Redesigning a minibinder against a DUF86 protein

An arginine on one helix of the target, a DUF86 domain-containing protein from Parabacteroides, offers a binder both a positive tip to pair with and a long stem to lean against. The starting design, a 77-residue minibinder, meets this arginine and its surroundings with its second and third helices. All structures and binding outcomes here are computer predictions based on a modelled interface, and none has been measured.

Target sequence: MEYLLNQEILQILHRVQSTIETVLRRNKPIFSVNDYLLSESGMEKLDAACMLIQTIGENLKSIDNKTHGTLFSKYPQIPWRNIFRMRDYISHHYDGVDAEIVFDVIKDKLPPLLVTVSQIIKEIE

Starting binder: PSPAERAAYEALAERVLAELQRLVDEGGSPDEMWGVYLDALDELGRIVKDPAVRRVYARVLYRAEKAMVAEWDRRRQ

Co-folded model of the target and the binder:
Amino acid sequence: MEYLLNQEILQILHRVQSTIETVLRRNKPIFSVNDYLLSESGMEKLDAACMLIQTIGENLKSIDNKTHGTLFSKYPQIPWRNIFRMRDYISHHYDGVDAEIVFDVIKDKLPPLLVTVSQIIKEIE
Amino acid sequence: PSPAERAAYEALAERVLAELQRLVDEGGSPDEMWGVYLDALDELGRIVKDPAVRRVYARVLYRAEKAMVAEWDRRRQ
């Protein structure tokens, strides 16, 4: 039972890791909020980033539920509740997410999350 | 924005600033302040229907959070 749960959690963590890497790679050319807002191509990147960030949050919440909070409590350097808040915000706002928050999440929040997700994978594999 | 929407935003902004100030005074963290901002963004979506107005108000709240994090950081020096 514990082995099977760990394998399921690892599969989800690998998806999260890959999704974060995709967001960071695709949004590397974005240097300001205006890079999202001043062209159709930029707004398409914004929309895609929102969807992937929401997916990251959903997958992490699934892990937190499956582990009853006991896994992520070992990694307090990540504000897990804020990740879930961000997912809720995106989910509740069908008419789009503010580009400033997406830009901040990508530049400031996703890189340390990637480090910690990678650490968790290494420690439970 | 309607007068009702503006009044609701102003009440939200007052609550947000009070909570951010409390966190600065009581030794809260930048992560906790970011959480206050994220909760406010969610509430703002229920208050203001026009997305352009919402974005303007969201920027005001974002900059207030950023200013309070800077004040928090200054006190730690």

The first step pairs E14D in the binder's helix 1 with R54A in helix 3. Glu14 has no lasting target contact, while Arg54 forms a salt bridge with target Asp95. Predicted affinity increases, and this becomes the working design. Neither new residue engages the target, but the binder shifts, and its Trp34 gains target Pro79, Ile83 and Met86. The new seating may outweigh the lost bridge, though neither mutation can be credited alone.

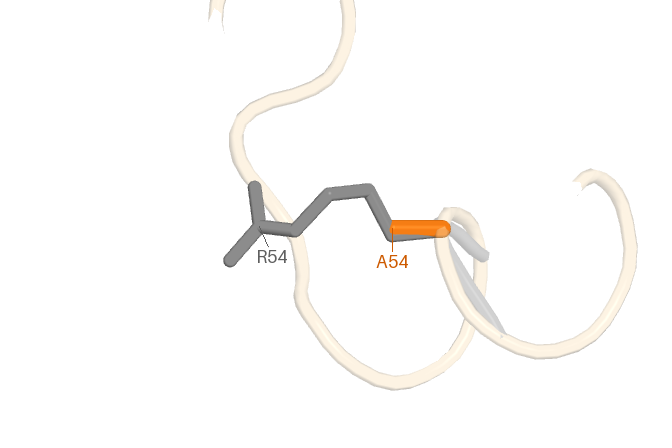
R54A, with the old binder overlaid on the new pose; close-ups show the old side chain gray, the new one orange and any target residues blue. Dashes in these pictures mark polar contacts in a single prediction; the description keeps to bonds found in a majority of the models.

Next, W34T replaces that helix 2 tryptophan, which lies against target Pro79, Asn82, Ile83, Met86 and Lys109. The variant scores below the working design. Thr34 reaches only Asn82, and the binder moves, losing packing on target Tyr89. A small polar side chain probably cannot cover the surface that the indole ring spans.

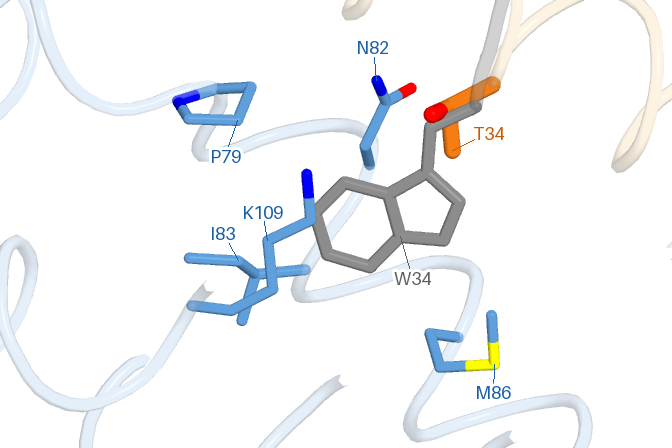
W34T with target Pro79, Asn82, Ile83, Met86 and Lys109.

Step three combines D31E and A58L. The binder's Asp31, in helix 2, rests on target Pro79, makes a backbone hydrogen bond to Asn82 and pairs with Lys109. Its Ala58, in helix 3, grazes target His93. Predicted affinity decreases sharply, and no reliable pose emerges. Glutamate keeps the charge but adds length, while leucine adds bulk, so either could spoil the fit.

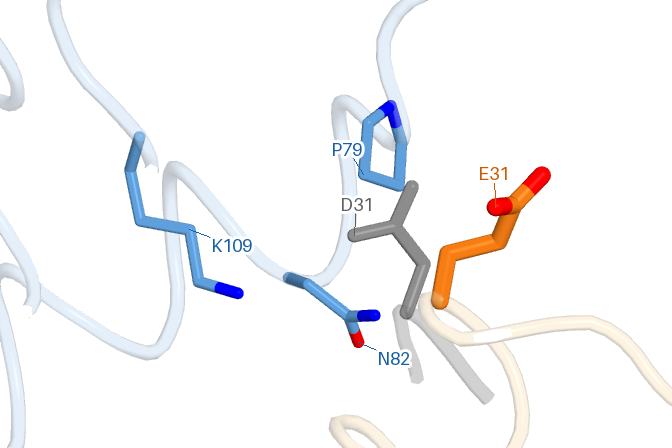
D31E beside target Pro79, Asn82 and Lys109.

Y62H changes a helix 3 tyrosine that lies across target Glu100 and Ile101 and hydrogen bonds to Asp104. It comes out behind in the prediction. In a shifted pose, His62 keeps Glu100 and the hydrogen bond but leaves Ile101, suggesting that the smaller, more polar ring supplies less hydrophobic packing.

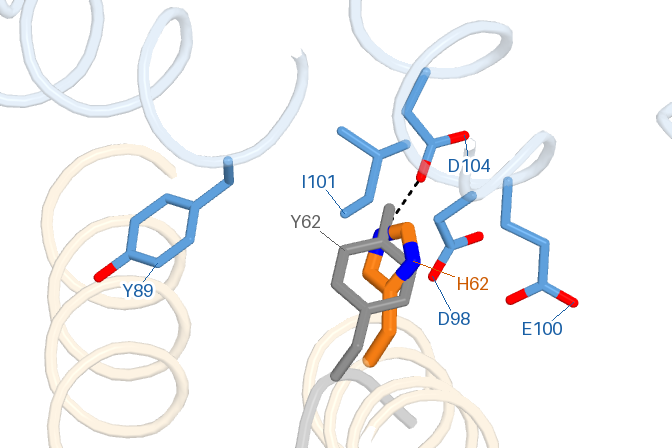
Y62H among target Tyr89, Asp98, Glu100, Ile101 and Asp104.

V60E places a charge at a helix 3 position with no regular target partner. Predicted affinity decreases. Glu60 finds no partner either, yet the binder moves: its Arg59 gains a salt bridge to target Glu100, while its Trp34 loses target Pro79, Ile83 and Met86. The effect appears indirect, and the contacts do not reveal its cause.

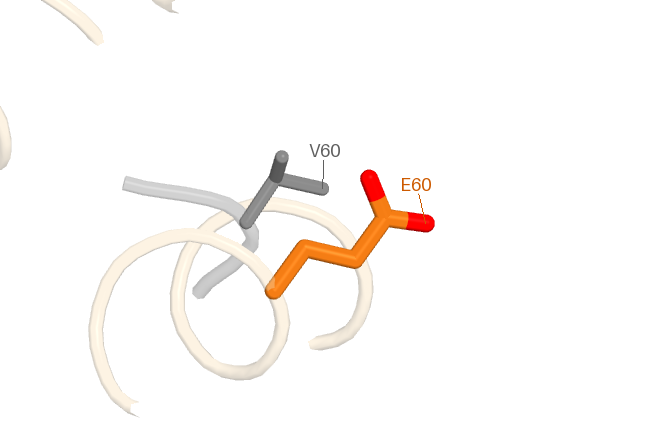
The binder's V60E mutation in close-up.

Step six, Y62L, returns to the tyrosine that meets target Glu100, Ile101 and Asp104. The result scores below the working design. Leu62 only brushes Glu100, and in the altered pose the binder's Leu38 leaves target Arg85. Leucine lacks tyrosine's reach and hydroxyl, so hydrophobicity alone seems insufficient here.

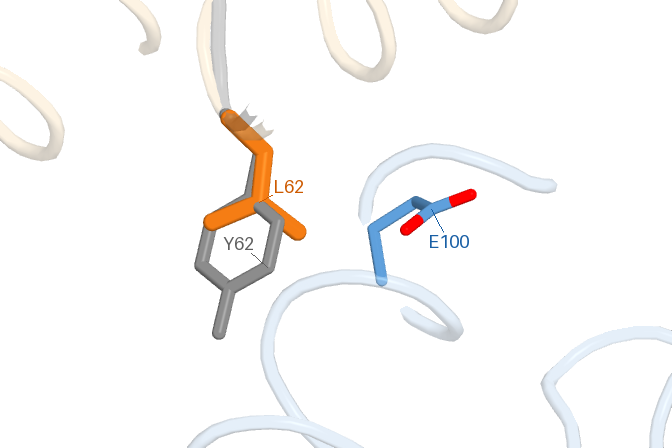
Y62L near target Glu100, with the old binder overlaid on the new pose.

V56R and Y62H then come together in helix 3. Val56 has no persistent target contact, whereas Tyr62 meets target Glu100, Ile101 and Asp104. The pair comes out far behind in the prediction. Arg56 stays unengaged, and His62 hydrogen bonds to Glu100 and Asp104 but misses Ile101. Since Y62H alone costs less, Arg56 probably adds a penalty, perhaps by disturbing the binder's own packing.

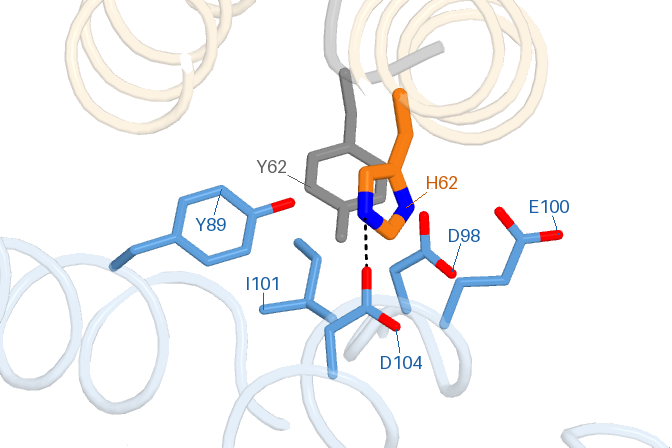
Y62H in the double mutant, with target Glu100, Ile101 and Asp104.

W34F puts a smaller aromatic ring where the binder's tryptophan covers target Pro79, Asn82, Ile83, Met86 and Lys109. Predicted affinity decreases. Like threonine, phenylalanine retains only Asn82, which suggests that the breadth of the indole matters beyond simply being aromatic.

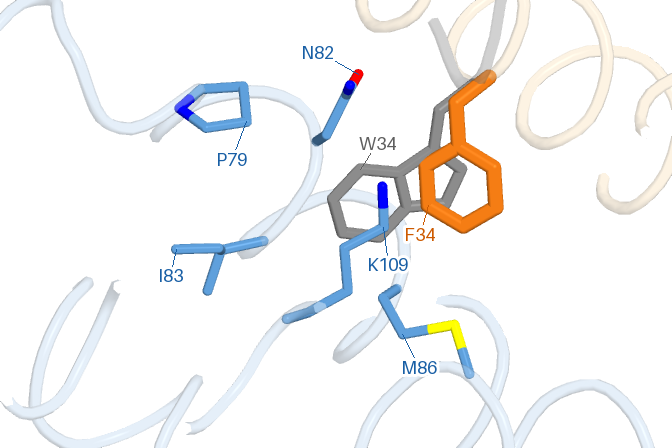
W34F with target Pro79, Asn82, Ile83, Met86 and Lys109.

Step nine joins G35D in helix 2 with R55K in helix 3. Gly35 sits just within reach of target Asn82 and Arg85, and the binder's Arg55 skims target His93 and Asp95. The variant scores far below the working design and cannot be placed with confidence. There may be no room for a side chain at position 35, but the lysine's effect cannot be separated out.

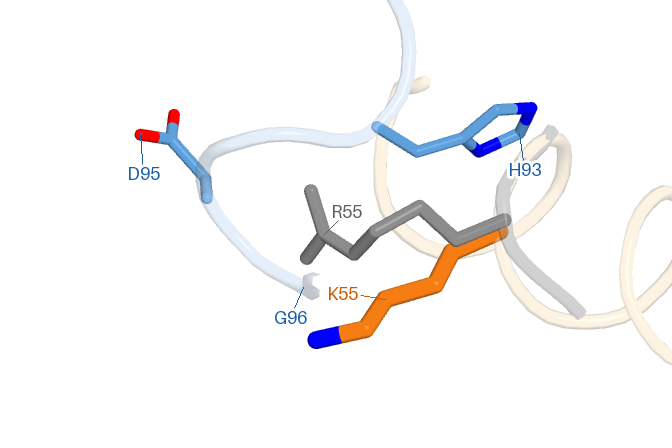
R55K overlaid on the earlier pose, near target His93, Asp95 and Gly96.

K66H replaces a helix 3 lysine that forms salt bridges with target Glu100 and Asp104. Predicted affinity decreases steeply, leaving the pose uncertain. Histidine is shorter and mostly uncharged at neutral pH, so it probably cannot satisfy this acidic patch.

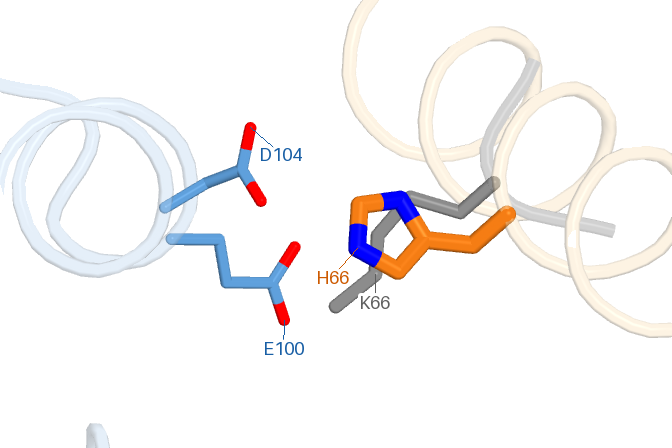
K66H facing target Glu100 and Asp104.

With D31F, a hydrophobic ring replaces the binder aspartate that contacts target Pro79, Asn82 and Lys109. It comes out far behind in the prediction, without a dependable pose. This single mutation shows that position 31 is itself sensitive, plausibly to lost charge, added bulk or both.

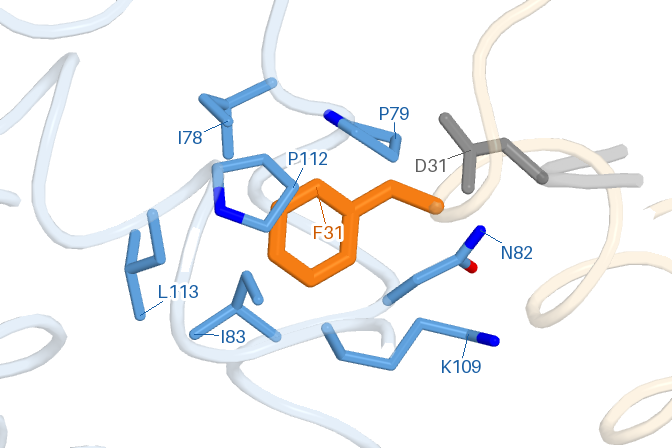
D31F amid target residues including Pro79, Asn82, Ile83 and Lys109.

D31Q offers a neutral amide in place of the same aspartate, beside target Pro79, Asn82 and Lys109. It scores far below the working design, and again no trustworthy complex results. Polarity alone apparently cannot substitute for a short, negatively charged side chain.

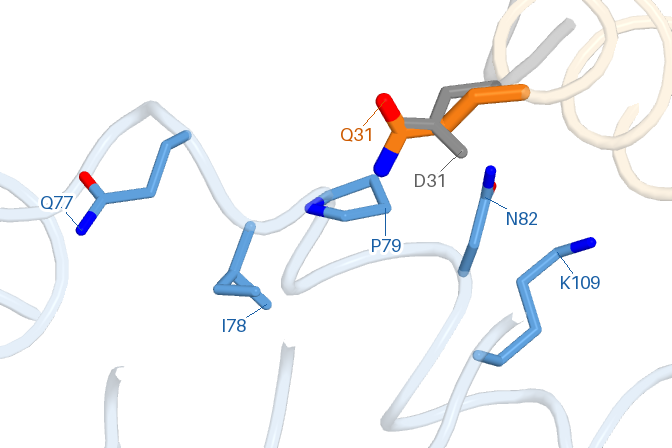
D31Q with target Gln77, Ile78, Pro79, Asn82 and Lys109.

Step thirteen couples Q21E with Y62H. Gln21, in helix 1, has no stable target contact, while Tyr62 engages target Glu100, Ile101 and Asp104. Predicted affinity decreases. Glu21 remains unengaged, and this time His62 keeps Ile101 but loses the hydrogen bond to Asp104. Across these variants histidine manages one interaction or the other, so tyrosine's advantage may be making both at once.

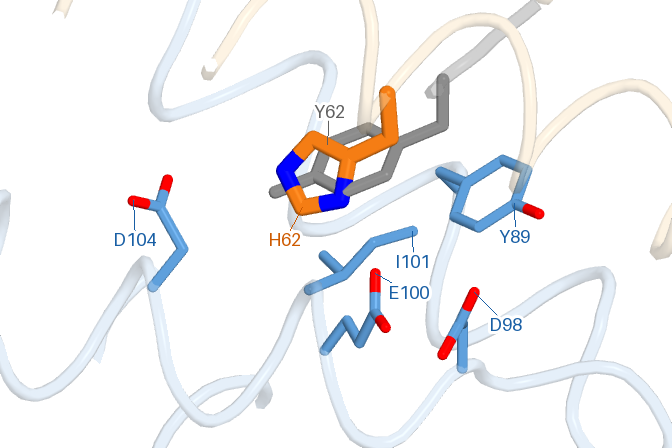
Y62H beside target Tyr89, Asp98, Glu100, Ile101 and Asp104.

D31Y brings a hydroxyl-bearing ring to where the binder's aspartate meets target Pro79, Asn82 and Lys109. The prediction puts it far behind, with no settled pose. As with phenylalanine and glutamine, a larger, neutral side chain seems a poor match next to the target's lysine.

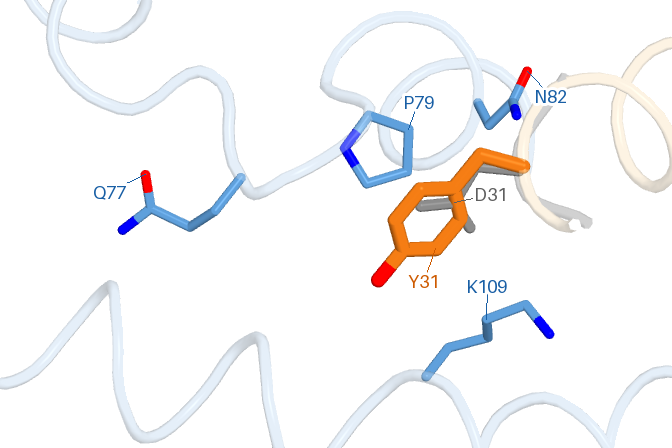
D31Y near target Gln77, Pro79, Asn82 and Lys109.

D31T and R55Y follow, changing both the binder aspartate at target Pro79, Asn82 and Lys109 and the binder arginine that lightly contacts target His93 and Asp95. There is a large decrease in predicted affinity, and the pose is unresolved. Threonine is small, which hints that charge matters at position 31, but Tyr55 could also be responsible.

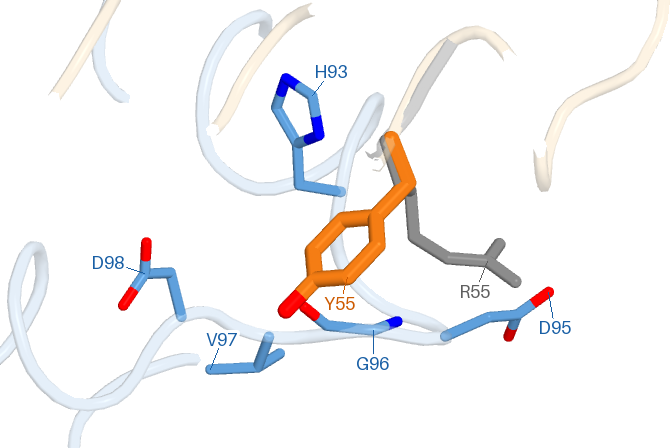
R55Y overlaid on the earlier pose, near target His93, Asp95 and Asp98.

Step sixteen applies D42L and R59N to the working design, still the one from step one. Asp42 in helix 2 forms a salt bridge with target Arg85, and Arg59 in helix 3 forms another with target Asp98. The variant scores above the working design and replaces it. Leu42 nestles against target Asp88 and Tyr89, while the binder's Asn59 hydrogen bonds to target Asp98 and Glu100. The binder also shifts, its Trp34 trading target Pro79, Ile83 and Met86 for Ile101 and Asp104. Leucine against an aromatic ring is a plausible gain, though this step alone cannot apportion credit.

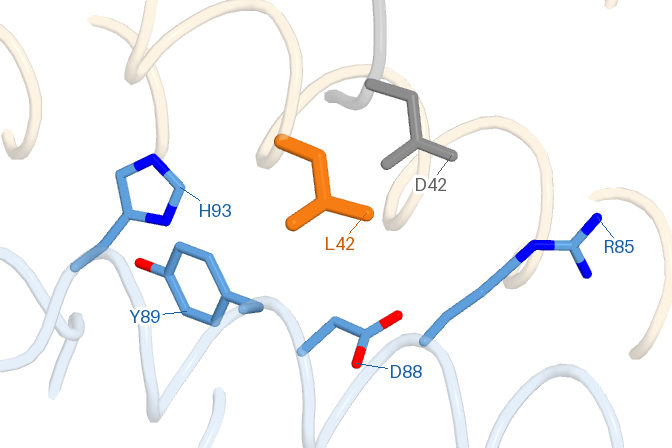
D42L with target Arg85, Asp88, Tyr89 and His93.

N59R then restores arginine where the binder's asparagine hydrogen bonds to target Asp98 and Glu100. Predicted affinity increases, and the mutation is kept. Arg59 forms salt bridges with both, probably suiting their negative charge better than a neutral amide does. The working design now differs from that of step one only by D42L, which points to the leucine as the source of the previous gain.

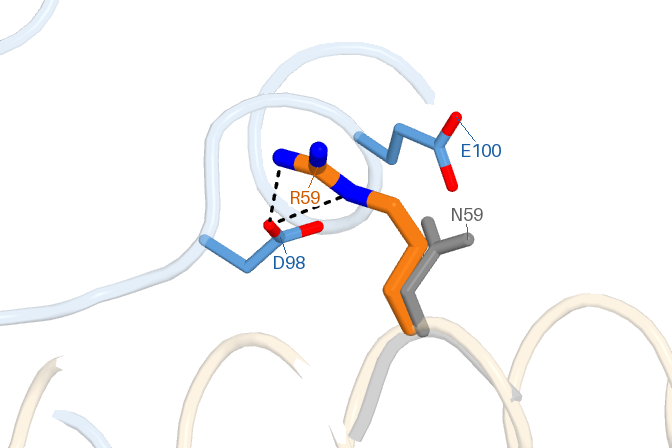
N59R facing target Asp98 and Glu100.

L38Y and D39G alter neighbours in helix 2. Leu38 presses against target Asn82 and Arg85, and the binder's Asp39 both leans on that arginine and pairs with its charge. The variant scores far below the working design and yields no credible pose. Tyrosine may crowd the site, while glycine removes a salt bridge and can loosen a helix; either could account for the loss.

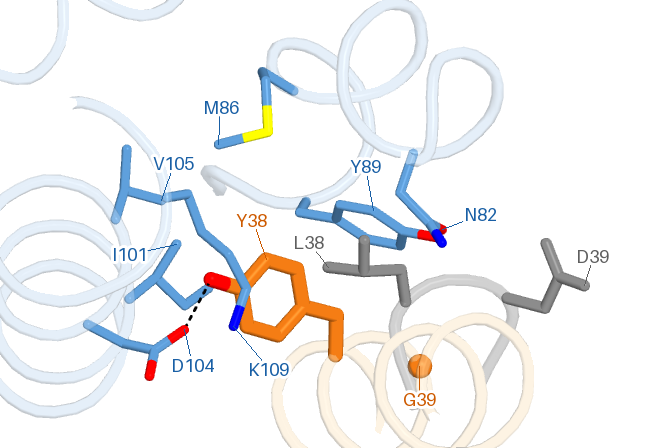
L38Y and D39G, with target residues including Asn82, Met86, Tyr89 and Ile101.

Y37G removes a helix 2 side chain that rests on target Ile101. It comes out ahead in the prediction and is carried forward. Gly37 makes no lasting contact, but the binder's Trp34 leaves target Ile101 and regains Pro79, its Leu38 reaches target Met86, and its Tyr62 picks up Ile101. A close approach between the positive charges of binder Lys66 and target Lys109 also disappears. Removing the ring may let the surrounding side chains settle more comfortably.

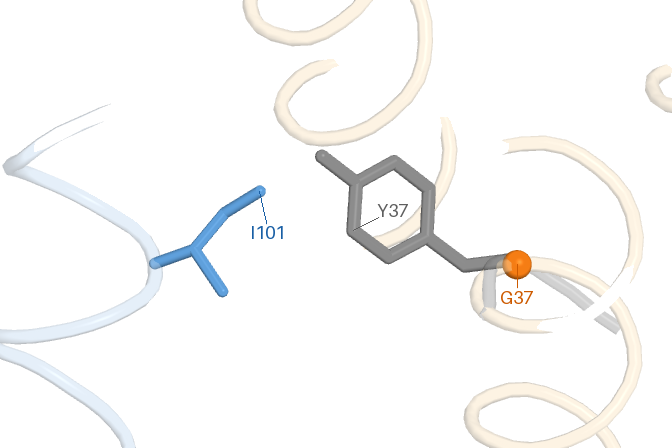
Y37G beside target Ile101.

The best design overall carries E14D, Y37G, D42L and R54A. It scores far above the starting binder, and its interface is predicted with confidence.

Final binder: PSPAERAAYEALADRVLAELQRLVDEGGSPDEMWGVGLDALLELGRIVKDPAVARVYARVLYRAEKAMVAEWDRRRQ

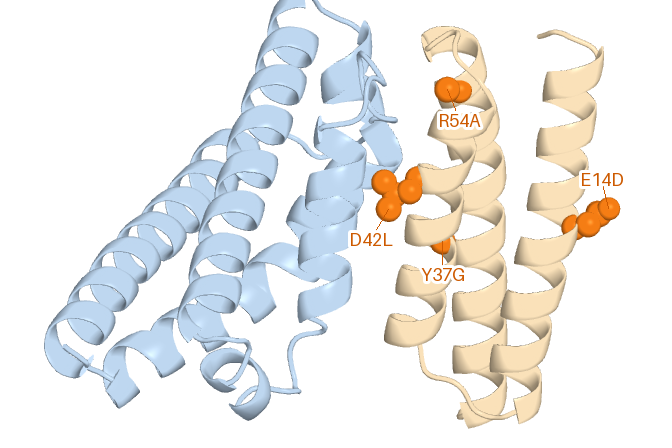
The final complex, with the target pale blue, the binder pale orange and side chains that differ from the start as orange spheres.

The predictions favor a binder whose helix 2 combines hydrophobic packing with well-placed acids. They prefer aspartate at 31 and the broad tryptophan at 34 near target Pro79, Asn82 and Lys109, although the Asp31 salt bridge is absent from the final model. The binder's Leu38 and Asp39 hold target Arg85, and its Leu41 and Leu42 cover target Tyr89, with leucine preferred over aspartate at 42.

On helix 3, the predictions favor long, positive side chains facing the target's acids: binder Arg59 meets target Asp98, and binder Lys66 meets target Glu100 and Asp104, with the untested binder Arg63 also pairing with Glu100. Among them, position 62 does best with tyrosine, which can both cover target Ile101 and hydrogen bond to Asp104. The changes to avoid, by these predictions, are larger or neutral residues at 31, smaller ones at 34 or 62, glutamate at 60 and loss of the charge at 66. The ring at 37 is better omitted in this design, even though it touches the target.